The target is lysozyme: MTRLTNMLRRHEGVEKYVYKDHLGYDTIGVGRLVQADIGLGLSDDEIDYLLKNDIARVEAELEAEYSWFKNLDRNRKDAMIDISFNLGATRLRGFKKSLALMETGDYSAAAQEFLDSRWAEQVGNRAIEVTTMIETGEYQNASA

The starting binder is a nanobody, numbered sequentially: EVQLVESGGGLVQAGGSLRLSCVASGIILSKHRMAWYRQPPGNERDWVATIYKGVMLYADSVKGRFTVSRDNAKNTLYLQMNSLEPEDTATYYCWDLKNRIWGQGTLVTVSS

Modelled complex:
């Protein structure tokens, strides 16, 4: 790390969670003002970086918890990542029938079990897309 | 007893159009996730299109050329196939995800 980087971290502090600065504005990290209409927020590159890290974390969680996950094709891995990204690891564990069917490779039945859930009702079209991806192993195109 | 009966297959020249039908009995078709699959000669069944609750989804290979729809009064699923190519030659199957039931299939042959 550079001397400038170390100096800024000492002077500004390093905060993992949003806090209010001395003017009452939402701030995070090393003095980054994120207050709407006043701060810089996040750039597109920063958003992409956070998303990449979050995907990697969710994928690692799935690999660690479900032995069958590593054996899925890429597209079905992506579908499971999307589901877990939304639900979180704890709520996903409650989908015991769906997860057992994923383990045996019965993807049509797994898709139906995911679709027959309160999660699917709450997220609507997202669930239809992702469960179709589980069933088919393919990304889809909406409308003709 | 749940039955799915496909029809409308036949021989067509490249660039032509066909409309396939799948008449369902023993279910209310609009309450189920319905799909079209196709099996090219000597190959596995490939997903083509899905319809559920007003959502229509398509495989990359048929994007912009095929349209899935249904007529709830006739309990019938449709696949409108336009701009047909020799690669679209296959037996086309109707699929009910909930009951895991296939129809008998209807053969589509696209000549060059």

All structures and binding effects here are model predictions, not experimental findings.

## Trial 1

Q: The binder's Tyr58, in CDR2, shares a backbone hydrogen bond with the target's Asn141 and rests against Ser143 and Ala144. Does Y58E make a better or a worse binder?

A: Neither; predicted binding stays comparable, so the starting design remains the incumbent. Glu58 keeps the backbone bond and trades the packing for a hydrogen bond to Ser143, suggesting the ring is dispensable.

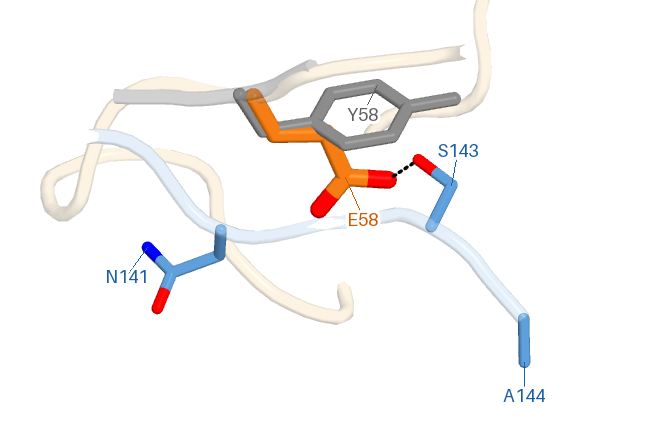
Y58E beside target Asn141, Ser143 and Ala144, with the old side chain gray, the new one orange and target residues blue. Each close-up shows one of several predicted models, with close polar atoms joined by dashes; some don't hold up in repeat predictions, and the text doesn't count them.

## Trial 2

Q: In CDR2, Lys53 grazes the target's Ile128, while Leu57 lies against Ile128, Glu129, Thr132, Gln140 and Ala142. What's K53I+L57Y likely to do to binding?

A: Likely diminish it greatly. No reliable binding pose emerges, and this trial cannot separate the two mutations.

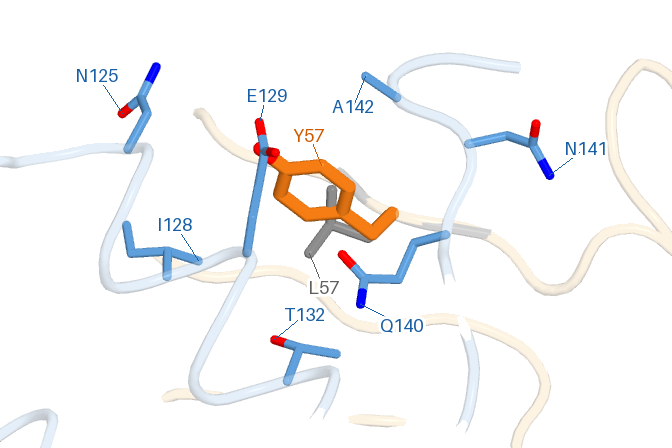
L57Y overlaid on the earlier pose, near target Ile128, Thr132 and Gln140.

## Trial 3

Q: Tyr58 lies along the target's tail, and CDR3's Leu97 nestles against target Ser108, Gln112 and Glu135. What happens to affinity with Y58F+L97Y?

A: Predicted affinity falls sharply, and the binder's placement becomes uncertain. Phe58 lacks only a hydroxyl, making the bulkier Tyr97 the likelier cause, though neither is isolated here.

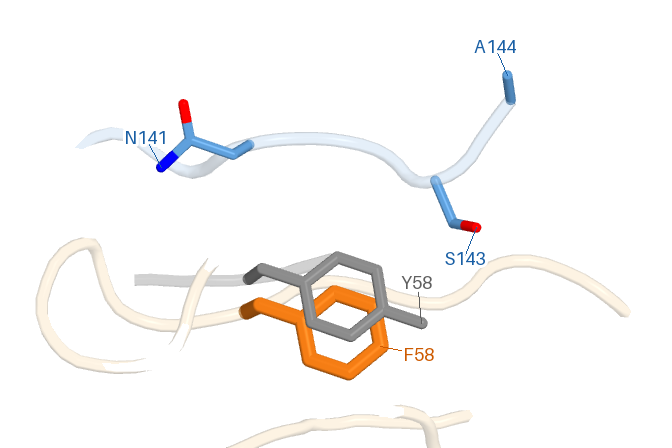
Y58F beside target Asn141, Ser143 and Ala144.

## Trial 4

Q: Tyr52, in CDR2, covers the target's Leu115 and Ile128. What is the expected binding outcome of Y52R?

A: Probably much diminished binding, with no dependable pose. A charged, flexible arginine is presumably a poor substitute for a ring on this hydrophobic patch.

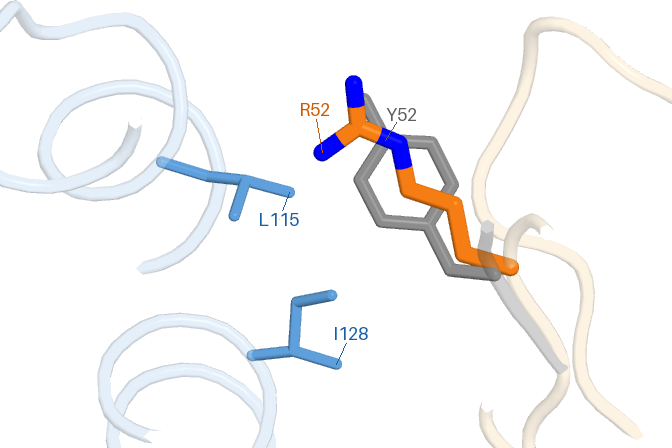
Y52R overlaid on the earlier pose, near target Leu115 and Ile128.

## Trial 5

Q: Leu57 sits between the target's Ile128–Thr132 helical stretch and its tail. Would L57Y alone compromise the binder's hold?

A: Yes, likely severely. The model cannot place this variant convincingly, even with Lys53 intact. The enclosed site may fit leucine's shape too closely to admit a ring.

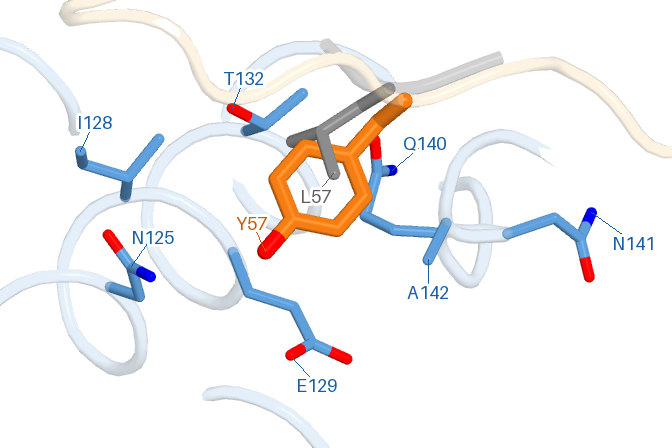
L57Y among target Ile128, Glu129, Thr132, Gln140 and Ala142.

## Trial 6

Q: Tyr58 contacts the target's Asn141, Ser143 and Ala144, while CDR3's Arg100 forms a salt bridge with target Asp106 and touches Ala109. Does Y58N+R100Q make a better or a worse binder?

A: A better binder, by prediction, and the new incumbent. Asn58 retains the backbone bond to Asn141, while Gln100 only skims Asp106, Ser108 and Ala109. These thinner contacts don't explain the gain, and neither mutation can claim it alone.

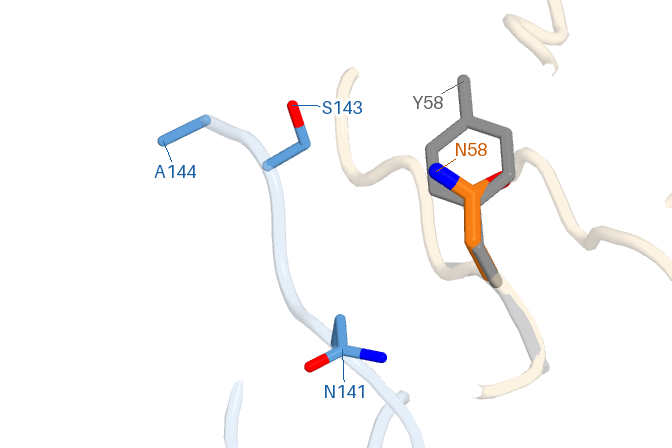
Y58N beside target Asn141, Ser143 and Ala144.

## Trial 7

Q: The binder's Asn58 bonds through its backbone to target Asn141, and Leu97 meets target Ser108, Gln112 and Glu135. What's N58S+L97D likely to do to binding?

A: Likely diminish it substantially. Ser58 preserves the backbone bond, but Asp97 puts a negative charge beside Glu135. The binder's Tyr37 loses its hydrogen bond to that glutamate, and other packing shifts. Repulsion and the missing leucine are plausible causes, though Ser58 may contribute.

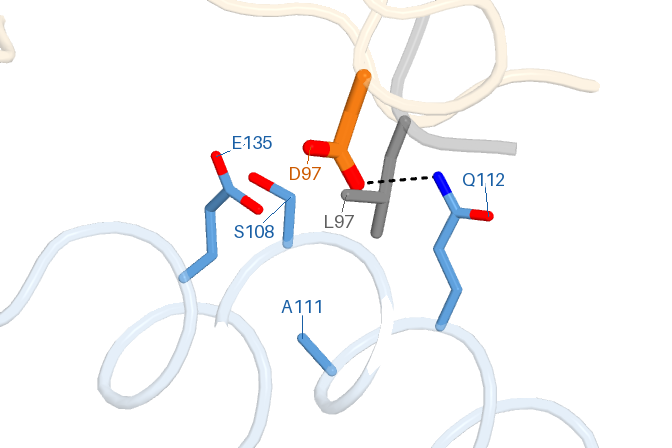
L97D near target Ser108, Ala111, Gln112 and Glu135.

## Trial 8

Q: The binder's Tyr52 covers target Leu115 and Ile128, and Leu57 touches target Glu129, Thr132, Gln140 and Ala142. What happens to affinity with Y52I+L57S?

A: Computed affinity drops steeply, with no credible pose. Both side chains shrink, so together they may leave too little nonpolar surface against the target.

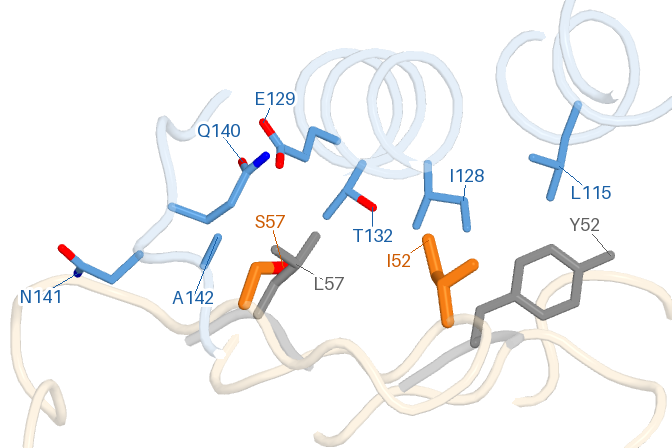
Y52I+L57S overlaid on the earlier pose, near target Leu115, Ile128, Thr132 and Gln140.

## Trial 9

Q: The binder's Leu97 rests on the target's Ser108, Gln112 and acidic Glu135. What is the expected binding outcome of L97K?

A: Probably far weaker binding, without a settled pose. Although lysine complements Glu135 in charge, the site seems to prefer leucine's compact, uncharged shape.

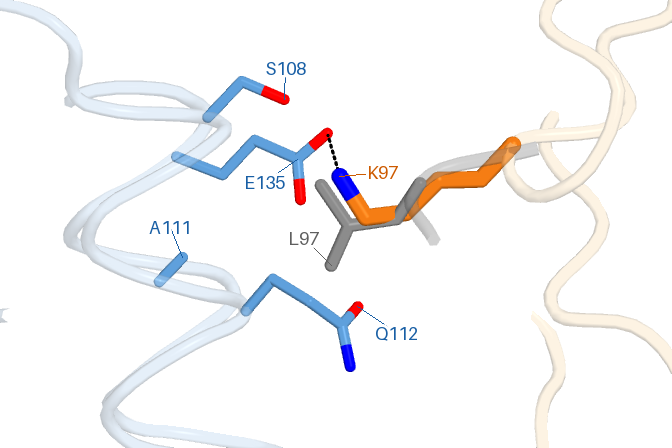
L97K near target Ser108, Ala111, Gln112 and Glu135.

## Trial 10

Q: CDR1's Arg33 hydrogen-bonds to the target's Thr131, Thr132 and Ile128 backbone, and forms a salt bridge with Glu135. CDR2's Met56 pairs backbones with target Ser143, and CDR3's Lys98 leans on target Gln112. Would R33M+M56I+K98R compromise the hold?

A: Unlikely; the hold would probably tighten, and this becomes the incumbent. Met33 exchanges the polar network for packing on Leu115 and Ile128. Ile56 keeps the backbone bond and adds packing on Ser143. Arg98 gains a backbone hydrogen bond to Gln112 and a salt bridge with target Asp116. Any of these could contribute.

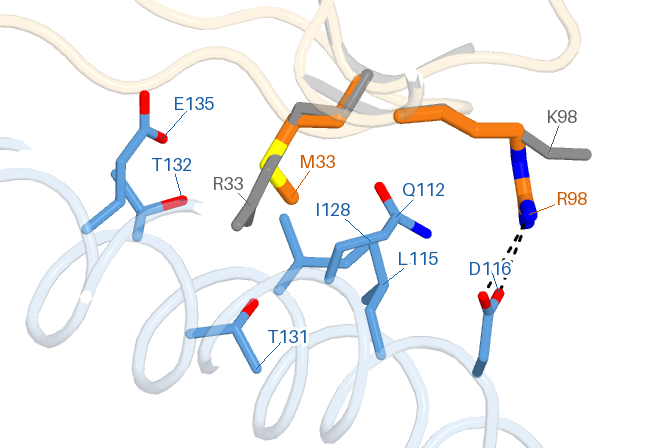
R33M and K98R near target Gln112, Leu115, Asp116, Ile128 and Glu135.

## Trial 11

Q: The binder's Leu97 still sits against target Ser108, Gln112 and Glu135. Does L97Y alone make a better or a worse binder?

A: A much worse binder, the model predicts, and one it cannot position reliably. Tyrosine is probably too large here, which could also account for trial 3.

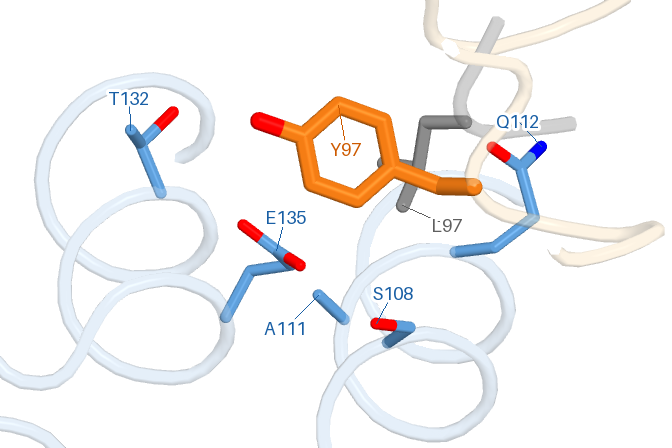
L97Y near target Ser108, Gln112, Thr132 and Glu135.

## Trial 12

Q: The binder's Met33 touches target Leu115 and Ile128. What's M33W likely to do to binding?

A: Likely enhance it, making this the incumbent. Trp33 spans Leu115, Thr132 and Glu135 and hydrogen-bonds to Thr132, although both it and the binder's Leu57 now lack packing on Ile128. The indole probably suits this mixed surface by combining a broad nonpolar face with a hydrogen-bond donor.

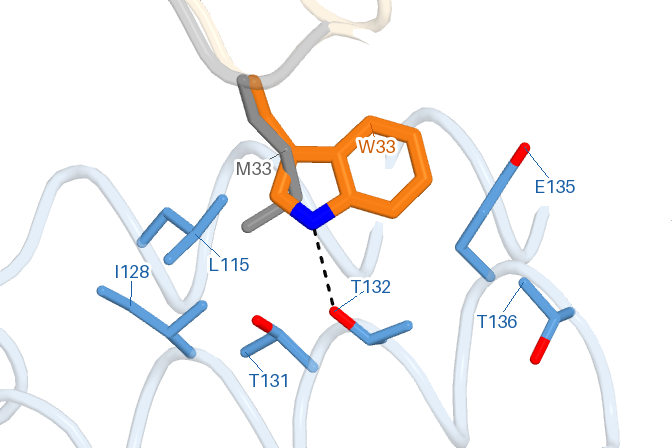
M33W near target Leu115, Ile128, Thr132 and Glu135.

## Trial 13

Q: The binder's Trp33 spans target Leu115, Thr132 and Glu135, Leu57 lies between the target's helix and tail, and Arg98 engages target Gln112 and Asp116. What happens to affinity with W33L+L57I+R98E?

A: Predicted affinity plunges, and no trustworthy pose remains. Leu33 lacks the indole's reach and donor, Ile57 branches differently, and Glu98 could repel Asp116. Their separate effects are unknown.

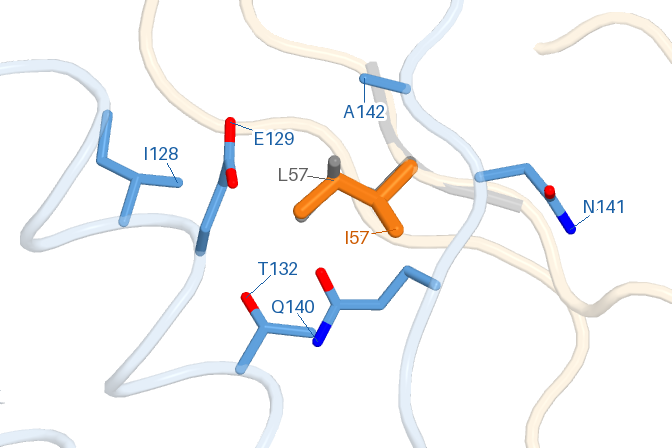
L57I overlaid on the earlier pose, near target Glu129, Thr132, Gln140 and Ala142.

## Trial 14

Q: The binder's Ile56 pairs backbones with target Ser143 and packs against it, while Leu97 contacts target Ser108, Gln112 and Glu135. What is the expected binding outcome of I56A+L97R?

A: Probably greatly diminished binding. Ala56 keeps only the backbone bond. Arg97 forms a salt bridge with Glu135, but the binder's Tyr37 loses its bond there, Trp33 leaves target Leu115, and Leu57 leaves target Ala142. One new ion pair apparently cannot repay these losses.

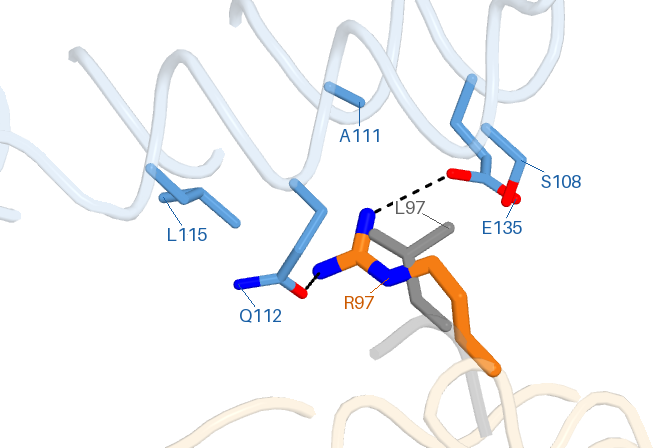
L97R near target Ser108, Gln112, Leu115 and Glu135.

## Trial 15

Q: The binder's Ile56 lies against target Ser143, Ala59 in CDR2 brushes target Glu138 and Asn141, and Gln100 now rests on target Ser108. Would I56L+A59H+Q100S compromise the hold?

A: Yes, likely by a wide margin. Leu56 keeps its backbone bond but loses the packing, His59 meets Glu138, and Ser100 makes no lasting contact. Leu97 also reaches target Ala111. Such modest changes don't explain so large a decline.

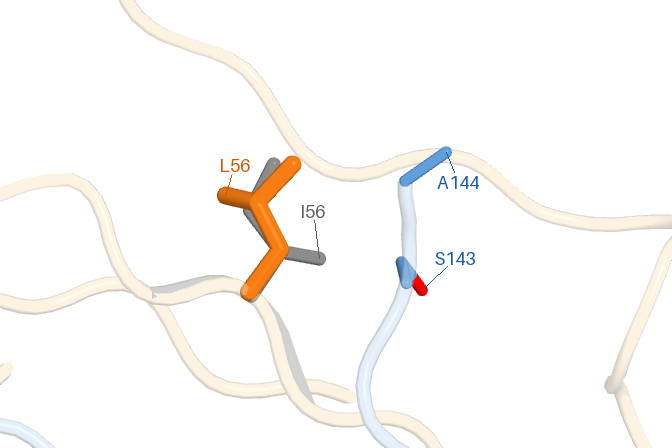
I56L beside target Ser143 and Ala144.

## Trial 16

Q: In CDR2, Thr50 grazes target Thr132, Tyr52 covers target Leu115 and Ile128, and Val55 touches target Asn125 and Ile128. Does T50L+Y52N+V55I make a better or a worse binder?

A: A far worse binder in the model, with no convincing pose. Losing the Tyr52 ring would fit the earlier results, but the two larger side chains might also crowd the interface.

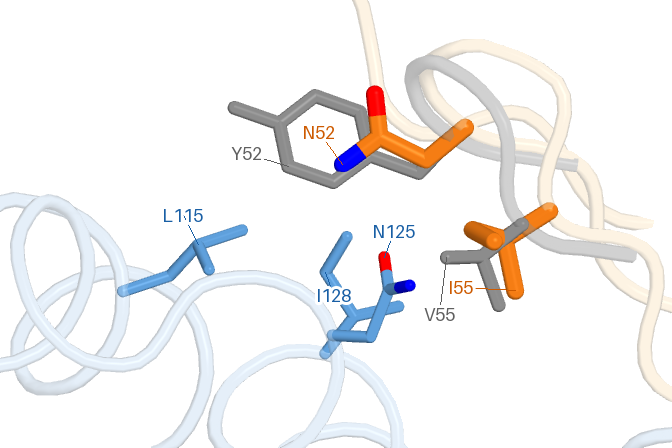
Y52N and V55I near target Leu115, Asn125 and Ile128.

## Trial 17

Q: The binder's Thr50 only just reaches target Thr132, while Arg98 contacts target Gln112 and pairs with Asp116. What's T50I+R98Y likely to do to binding?

A: Likely diminish it sharply, leaving the pose uncertain. Tyr98 cannot form the salt bridge, and Ile50 replaces a hydroxyl with nonpolar bulk. Either could be responsible.

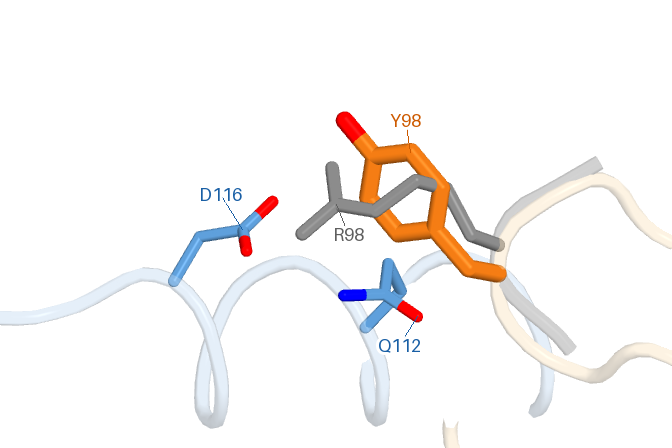
R98Y overlaid on the earlier pose, near target Gln112 and Asp116.

## What the predictions favor

The best design comes from trial 12 and carries R33W+M56I+Y58N+K98R+R100Q. It is predicted to bind far better than the starting design, with a confidently modelled interface.

Its sequence is: EVQLVESGGGLVQAGGSLRLSCVASGIILSKHWMAWYRQPPGNERDWVATIYKGVILNADSVKGRFTVSRDNAKNTLYLQMNSLEPEDTATYYCWDLRNQIWGQGTLVTVSS

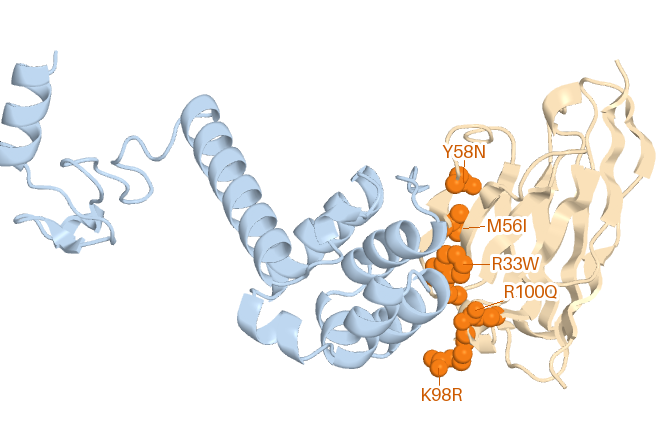
The whole final complex, with the target pale blue, the binder pale orange and side chains that differ from the start as orange spheres.

The predictions favor broad aromatic side chains over the target's Leu115, Ile128 and Thr132, supplied by the binder's Trp33 and Tyr52. They favor leucine at binder positions 57 and 97, where every replacement tried, alone or in combination, accompanies a large computed loss.

Along the target's tail, binder positions 56 and 58 bond through their backbones. Isoleucine at 56 adds packing, while 58 accepts polar glutamate or asparagine. Arginine at 98 suits target Asp116, although its benefit is never isolated, and the salt bridges of the original Arg33 and Arg100 appear dispensable. The binder's Tyr37 and Trp95 hydrogen-bond to target Glu135, and Trp47 packs on target Thr132, Thr136, Glu138 and Gln140, but none of the three is tested by mutation.

The predictions argue against removing the ring at binder position 52, adding one at 57 or 97, or placing either charge at 97, even when a salt bridge with the target's Glu135 is within reach.